Interviewer: What is the target?

Designer: It is a core-binding (CB) domain-containing protein from a Candidatus Bathyarchaeota archaeon, possibly just one domain of it.

Interviewer: And the site?

Designer: A mostly helical surface with flanking loops, where lysines and arginines lie among aromatic and aliphatic side chains. The structures and binding changes here all come from computation, not from lab measurement.

Interviewer: The target sequence is: MDEIYDFDVAIRRHRKILAQLRHGELALSFLDHIASFGLSKASVAKHAGHLISLLRVMDFDPATATRKDVERIVAWINSQPYREWTRRDKKLVLKKFIQYAKCGSCDRDTPYPPEVGWIKRRENGRDCRVKPDAP

The starting design, a 70-residue minibinder, is: SALIDFIDEELIYYIKYYLYDYLNGDDDDDDDDEPKGGPSPEDIIIAIRELIHDFFIELELNIEDYIALV

Here is the predicted structure of the unmutated complex.
């Protein structure tokens, strides 16, 4: 449609940044992978944006990441002054990226490896995308 | 300035891609993320406020990379 949402610019900018970061080649491959099974350009742009900050702290090889490696990244996410919505999305991106690095795929039929399968996106059963107020 | 214009454009894209994904139901493949009812106008306003807050956190972390794009 002729919408004002043209995410190709955002994707191109984020890909340029990612190419300069550690694990950047894998990250670019990951973005091509998720685009190939039909995620929207908006979702691809969101994943790319989250990877920029995640790769800064990913001082381990994602393909051989241990549970403790993953725990350090999750602790880092939780230590940032982000709101719950962003924490939830970054945790999802982390899970999918490690899944891709270890398994070669992050489609719906591929189970999460045990190093990331433990990660819960929601805190205390609340939905972070919908911030329920009283009533 | 060129930097300010770039940041403004990036903020607009940041808000657009989160809201577009949220409103259109183009969800990620995560079994732990159970669907809820659609957002209220108040939920959207809260989401925009939180997105603006988090954008500037991301900008501070990545400022040198964003400057390099300019």
């Amino acid at each position: 449609m002729d919408e004002i949402y043209d995410f190709d610019v955002a994707i191109r900018r984020h890909r340029k940044i990612l190419a300069q970061l550690r694990h950047g080649e894998l990250a670019l491959s990951f973005l091509d992978h998720i685009a190939s099974f039909g995620l929207s350009k908006a979702s691809v742009a969101k994943h790319a944006g989250h990877l920029i900050s995640l790769l800064r702290v990913m001082d381990f090889d994602p393909a051989t990441a241990t549970r403790k490696d993953v725990e350090r990244i999750v602790a880092w996410i939780n230590s940032q002054p982000y709101r719950e919505w962003t924490r939830r999305d970054k945790k999802l991106v982390l899970k999918k990226f490690i899944q891709y690095a270890k398994c070669g795929s992050c489609d719906r039929d591929t189970p999460y490896p045990p190093e990331v399968g433990w990660i819960k996106r929601r805190e205390n059963g609340r939905d972070c995308r919908v911030k329920p107020d009283a009533p | 300035s060129a930097l300010i214009d770039f940041i403004d454009e990036e903020l607009i894209y940041y808000i657009k891609y989160y809201l577009y994904d949220y409103l259109n139901g183009d969800d990620d493949d995560d079994d732990d993320d159970e669907p809820k009812g659609g957002p209220s106008p108040e939920d959207i306003i809260i989401a925009i406020r939180e997105l603006i807050h988090d954008f500037f956190i991301e900008l501070e972390l990545n400022i040198e990379d964003y400057i390099a794009l300019v």

How is the binder built?

Designer: It has two helices joined by a long, acidic loop. Each variant mutates the running best, initially this design, and is compared with it.

Interviewer: What happens with glutamate in place of Asp54 and glutamine in place of Glu58, in the second helix?

Designer: The pair is predicted to weaken binding. Asp54 hydrogen-bonds to the target's Thr86 and Arg83 backbone, while Glu58 bonds to its Ser53 and Tyr82 and pairs with its Lys90. Lengthening one acid and neutralizing the other may disturb this network, but the variant has no reliable placement to show how.

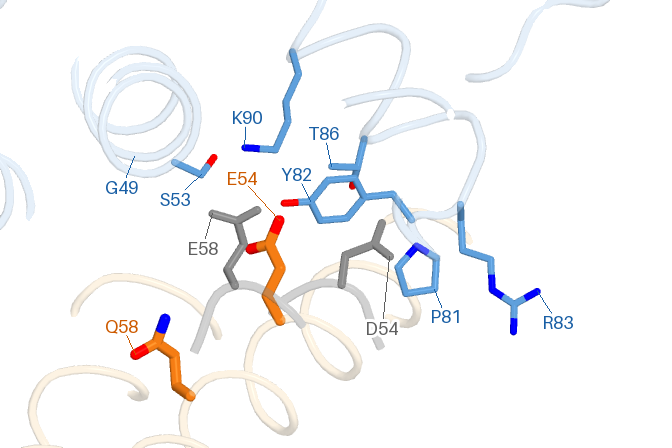
Glutamate in place of Asp54 and glutamine in place of Glu58, overlaid on the earlier pose near the target's Tyr82, Arg83, Thr86 and Lys90, with old side chains gray, new ones orange and target residues blue. Here and below, any dashes link polar atoms that lie close in one sampled model; the text counts only contacts that most of the models share.

Interviewer: And glutamate in place of Asp43, in the same helix?

Designer: Predicted affinity is essentially unchanged. Neither side chain holds a lasting contact with the target, and the charge is the same, so the starting design stays.

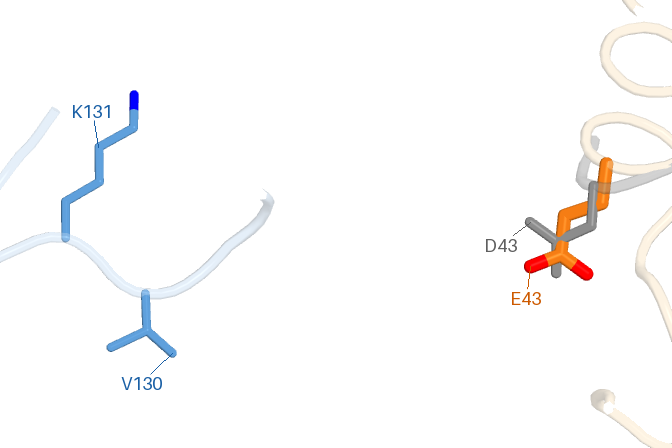
Glutamate in place of Asp43, with the target's Val130 and Lys131.

Interviewer: What about tyrosine in place of Glu58?

Designer: It ranks about level, but the binder sits differently. The glutamate's polar links to the target's Ser53, Tyr82 and Lys90 disappear, and the tyrosine lies against its Arg13, Lys16 and Ile17 instead. That tells us little about whether a ring suits the original spot.

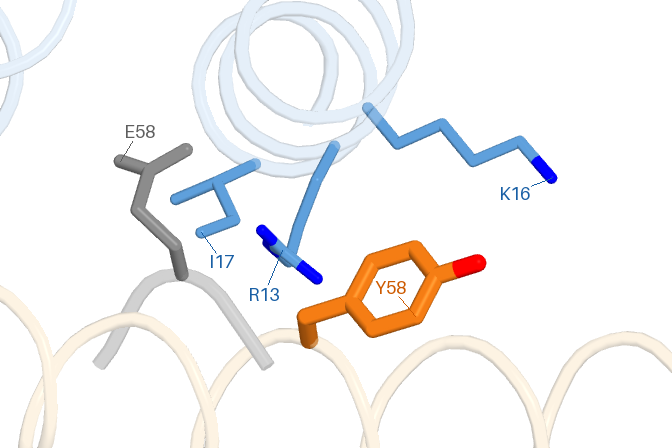
Tyrosine in place of Glu58 by the target's Arg13, Lys16 and Ile17, with the old binder overlaid on the new pose.

Interviewer: Alanine in place of Lys16, in the first helix, with proline in place of Glu34, in the loop?

Designer: That is expected to reduce affinity. Lys16 rests against the target's Tyr5 and Phe7, whereas Glu34 only brushes its Arg122. Alanine could give up useful packing and proline could constrain the loop, but the variant's position is too uncertain to tell.

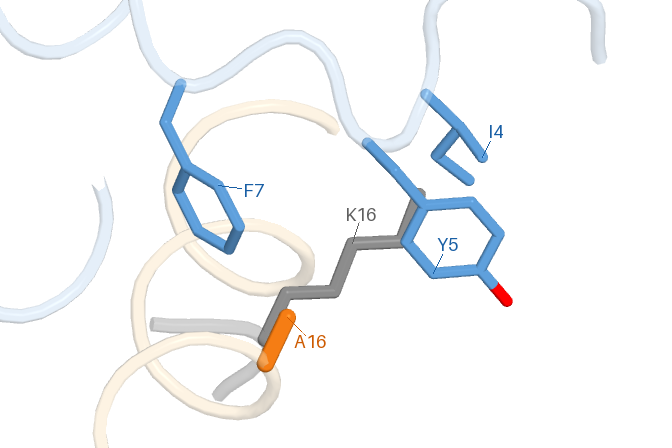
Alanine in place of Lys16, with the target's Ile4, Tyr5 and Phe7.

Interviewer: How does isoleucine in place of Glu9 fare, in the first helix?

Designer: Predicted binding hardly moves. A salt bridge to the target's Arg13 gives way to a glancing touch, while the binder's Tyr13 gains contacts with the target's Phe7 and Asp6 backbone. The bridge seems dispensable, or those gains offset it.

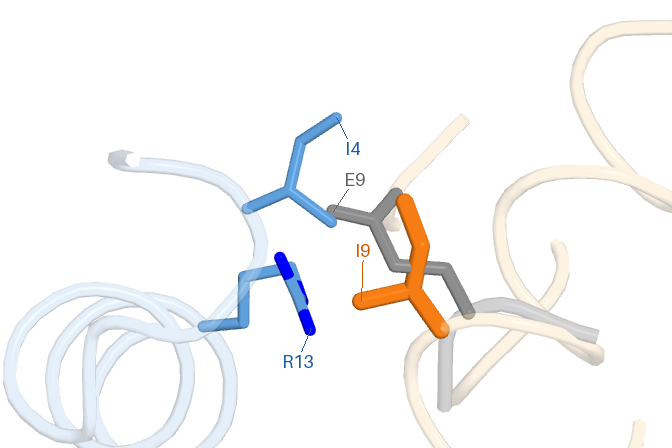
Isoleucine in place of Glu9, with the target's Ile4 and Arg13.

Interviewer: And asparagine in place of Asp28, in the loop?

Designer: There is no clear change in rank. Asp28 pairs with the target's Lys46 and lies against its Leu92 and Lys96; the neutral asparagine merely grazes its Arg108. Perhaps a loop so rich in acids can spare one charge.

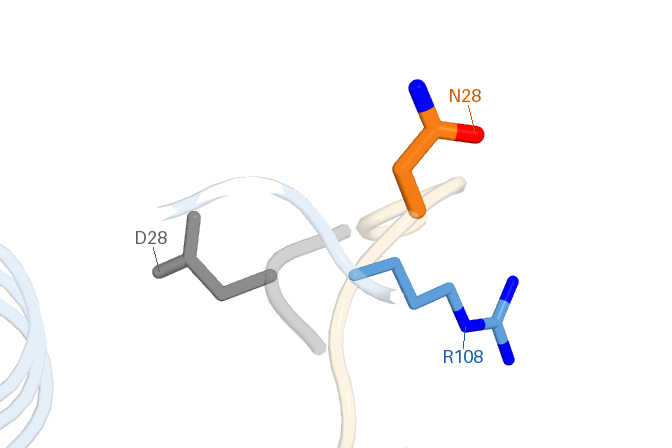
Asparagine in place of Asp28 near the target's Arg108, with the old binder overlaid on the new pose.

Interviewer: What about histidine in place of Tyr18, in the first helix?

Designer: It is predicted to strengthen binding greatly, and becomes the running best. Tyrosine touches the target's Lys46 and hydrogen-bonds to its His50; histidine keeps only the Lys46 contact. Meanwhile the binder's Asp21 settles against the target's Ser43 and Lys46. The smaller ring may let the helix seat better, though the contacts don't fully explain so large a gain.

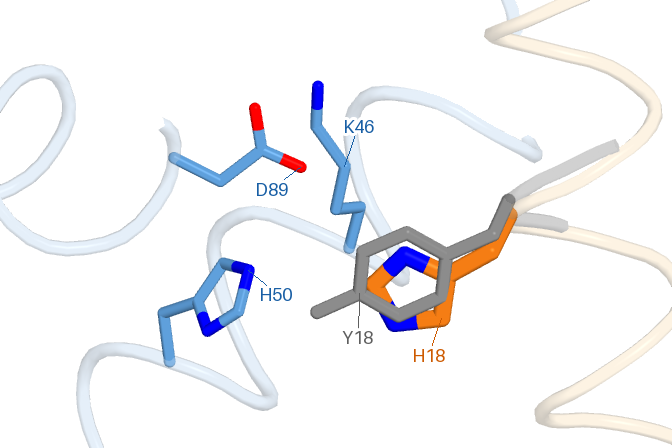
Histidine in place of Tyr18, with the target's Lys46, His50 and Asp89.

Interviewer: Phenylalanine in place of Tyr14 and glutamine in place of Leu51, one in each helix?

Designer: Predicted affinity falls sharply. Leu51 lies against the target's Trp85, which glutamine scarcely reaches, and position 14 loses a faint touch with the target's Thr86. A polar amide is plausibly a poorer partner than leucine for a tryptophan ring, but either mutation could contribute.

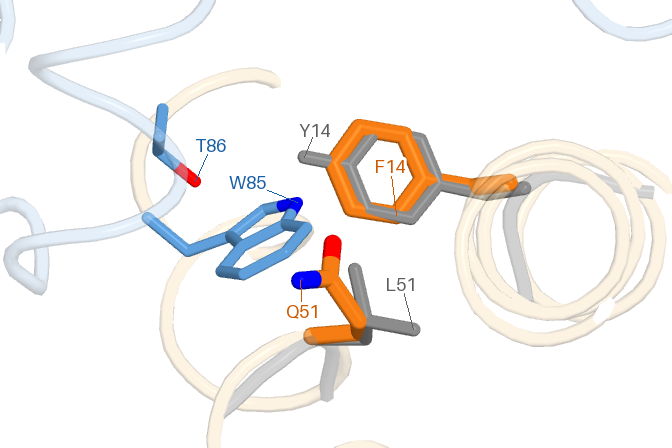
Glutamine in place of Leu51 and phenylalanine in place of Tyr14, with the target's Trp85 and Thr86.

Interviewer: What does lysine in place of Glu10 do, in the first helix?

Designer: It ranks far lower. Glu10 forms a salt bridge with the target's Arg13, whereas lysine only skims that arginine and the neighboring His14. Reversing the charge removes an attraction and probably adds repulsion.

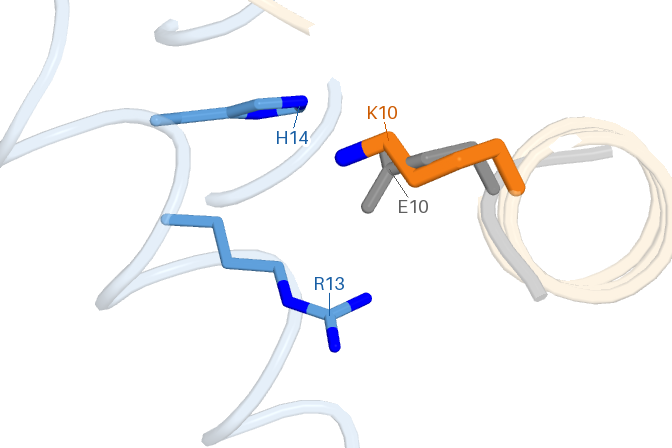
Lysine in place of Glu10, with the target's Arg13 and His14.

Interviewer: Proline in place of Asp27, in the loop, with aspartate in place of Glu58?

Designer: Expected affinity stays much the same, so neither is kept. The shorter acid still hydrogen-bonds to the target's Tyr82 and pairs with its Lys90. Asp27 has no stable partner to lose, and proline only brushes the target's Leu39 and Arg108.

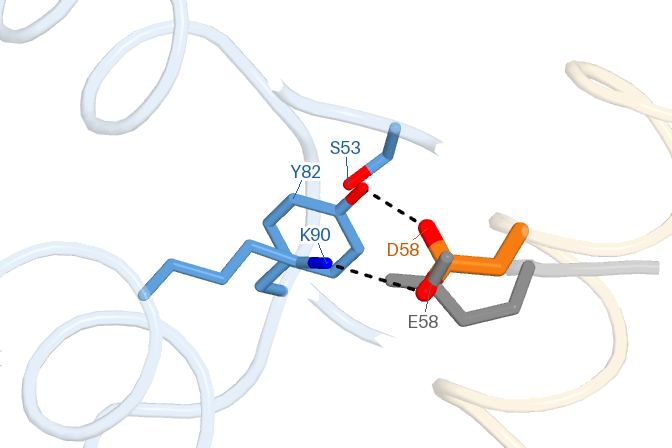
Aspartate in place of Glu58, with the target's Ser53, Tyr82 and Lys90.

Interviewer: And leucine in place of Asp21, late in the first helix?

Designer: This is expected to enhance affinity, and it joins His18 in the running best. Leucine gives up the salt bridge to the target's Lys46, but still lies against that lysine and Ser43, and now reaches Ala42. The binder's Asp26 takes over the bridge. A nonpolar side chain appears to suit the alanine and the lysine's hydrocarbon stem, with the loop supplying the charge.

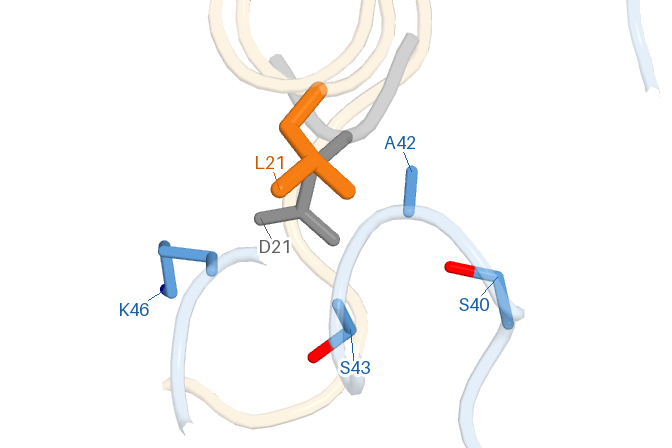
Leucine in place of Asp21, with the target's Ser40, Ala42, Ser43 and Lys46.

Interviewer: What about phenylalanine in place of Glu10?

Designer: It is predicted to impair binding severely. The ring meets the target's His14, but the salt bridge to its Arg13 is gone. Since both a neutral ring and a lysine fare badly here, losing the acid itself looks costly.

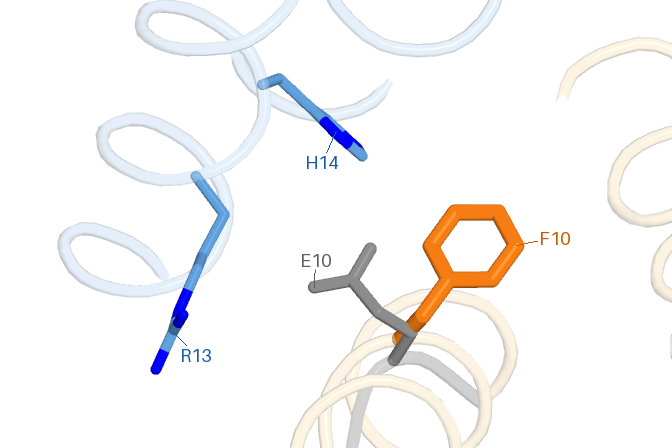
Phenylalanine in place of Glu10, with the target's Arg13 and His14.

Interviewer: Phenylalanine in place of Tyr17, in the first helix, with alanine in place of Asp26, in the loop?

Designer: That variant ranks lower. The ring keeps the target's Phe7, Ala42, Ala45 and Lys46, but loses its Ala10 and, lacking a hydroxyl, the hydrogen bond to its His14. Alanine at 26 drops the salt bridge to the target's Lys46. Either polar loss might account for the result.

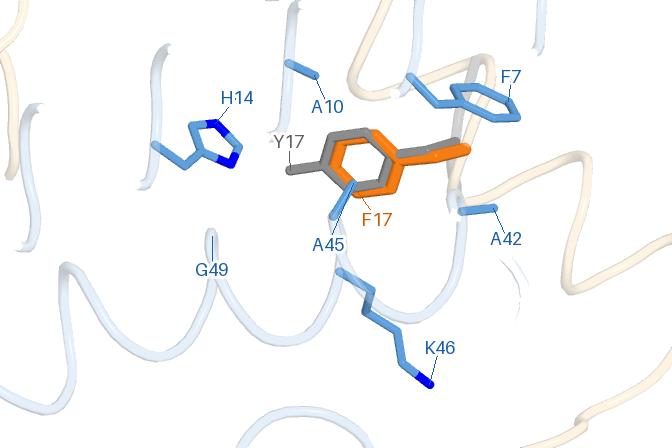
Phenylalanine in place of Tyr17, with the target's Phe7, Ala10, His14, Ala42, Ala45 and Lys46.

Interviewer: Tryptophan in place of Asp33, in the loop, and glutamine in place of Ile57, in the second helix?

Designer: Predicted affinity falls. Tryptophan trades a salt bridge with the target's Arg122 for contact with its Arg129 and Val130. Glutamine meets the target's Pro81 and Tyr82 as isoleucine does, though a polar group may suit those rings less. Their effects can't be separated.

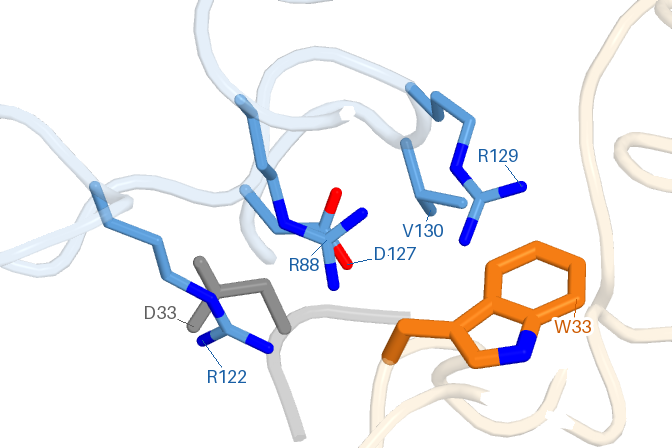
Tryptophan in place of Asp33, with the target's Arg122, Arg129 and Val130.

Interviewer: And leucine in place of Asp54 with asparagine in place of Tyr66, both in the second helix?

Designer: They are predicted to weaken binding greatly, and no dependable pose emerges. Leucine's side chain cannot make the aspartate's hydrogen bonds to the target's Thr86 and Arg83 backbone, and asparagine lacks the ring that covers the target's Ile17. Both variants that replace Asp54 rank lower, which suggests it matters, but each carries another mutation.

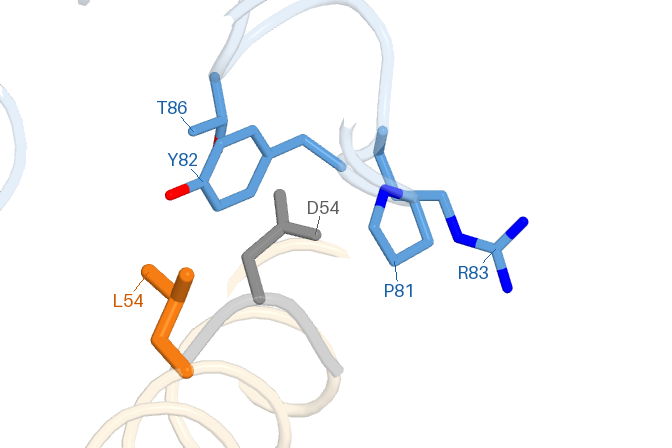
Leucine in place of Asp54, overlaid on the earlier pose by the target's Tyr82, Arg83 and Thr86.

Interviewer: What happens with proline in place of Asp65, near that helix's end?

Designer: The ranking holds about steady. Proline still touches the target's Ile17 and Arg56, and the lost salt bridge to that arginine passes to the binder's Glu64. This handover, and a position so late in the helix, may explain the tolerance.

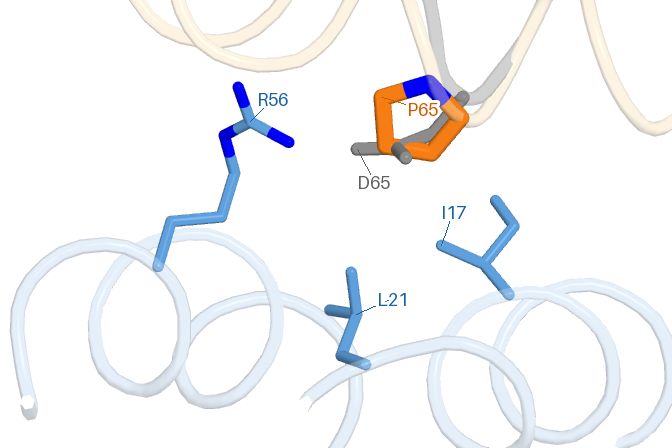
Proline in place of Asp65, with the target's Ile17, Leu21 and Arg56.

Interviewer: And proline in place of Leu21?

Designer: It is expected to reduce affinity, so leucine stays. Proline keeps the target's Ala42 and Ser43 but misses its Lys46, and the binder's Asp26 loses its bridge to that lysine. Leucine's reach probably matters, and proline may also strain the helix.

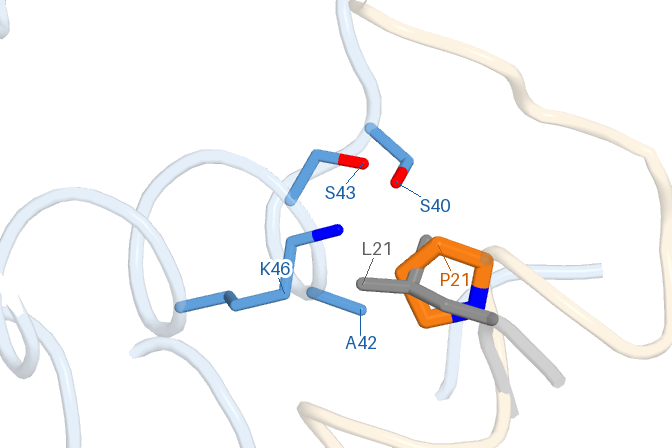
Proline in place of Leu21, with the target's Ala42, Ser43 and Lys46.

Interviewer: What about valine in place of Ile57?

Designer: Predicted binding is about the same. Valine is a carbon smaller but still nonpolar, and it maintains contact with the target's Pro81 and Tyr82. The running best keeps isoleucine.

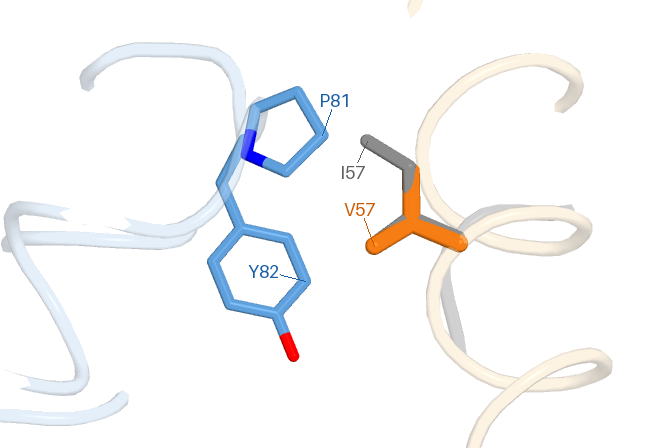
Valine in place of Ile57, with the target's Pro81 and Tyr82.

Interviewer: And glutamate in place of Asp33 together with glutamate in place of Asp43?

Designer: The pair is predicted to improve binding, and both enter the running best. Neither glutamate holds a lasting target contact, and position 33 loses its salt bridge to the target's Arg122. Elsewhere, the binder's Tyr20 gains the target's Tyr5, while the binder's His53 leaves the target's Arg83. These shifts don't explain the gain. Glu43 alone makes no difference in the starting design, which hints at position 33 without isolating it.

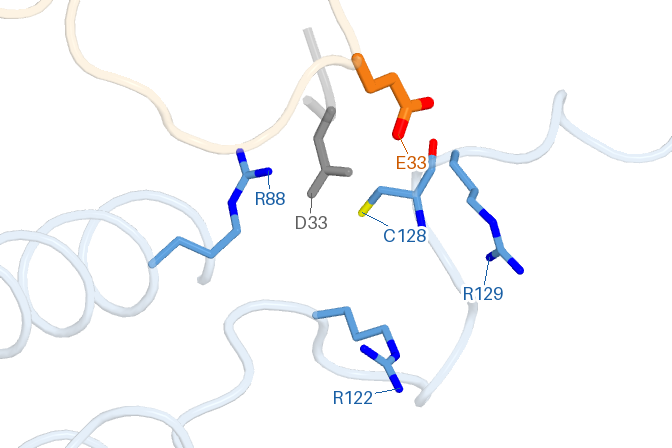
Glutamate in place of Asp33, with the target's Arg88, Arg122, Cys128 and Arg129.

Interviewer: Which design comes out best overall?

Designer: That one, carrying His18, Leu21, Glu33 and Glu43. It ranks far higher than the start, and its interface is predicted with confidence.

Its sequence is: SALIDFIDEELIYYIKYHLYLYLNGDDDDDDDEEPKGGPSPEEIIIAIRELIHDFFIELELNIEDYIALV

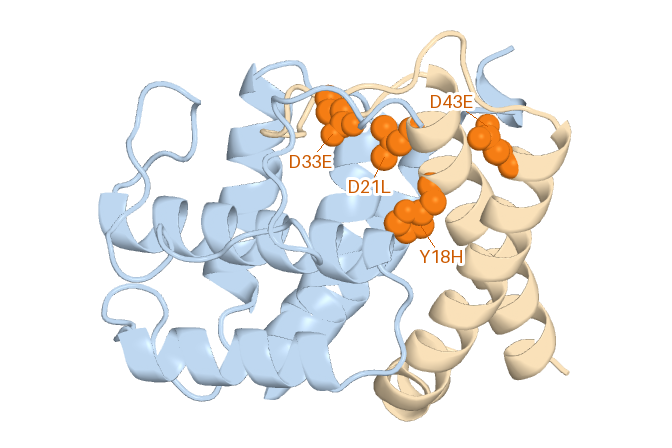
The whole final complex, with the target pale blue, the binder pale orange and the side chains that differ from the start as orange spheres.

Interviewer: So what does this target want from a binder?

Designer: In the first helix, the predictions favor an acid at 10 facing the target's Arg13, histidine over tyrosine at 18, and leucine at 21 against the target's Ala42, Ser43 and Lys46. Tyr17 sits between the target's Phe7 and Lys46 and bonds to its His14.

In the second helix, they favor keeping nonpolar side chains at 51, by the target's Trp85, and at 57, by its Pro81 and Tyr82, with a short acid at 54 for its Thr86 and Arg83 backbone. The case for these, and for Tyr17, rests on paired mutations and is less certain. The loop offers acids to the target's Lys46, Lys96 and Arg121, and glutamates at 33 and 43 are favored together.

The predictions argue against lysine or phenylalanine at 10 and proline at 21. They also caution against treating every salt bridge as essential: those from positions 9, 28 and 65 can each go with little change in predicted affinity.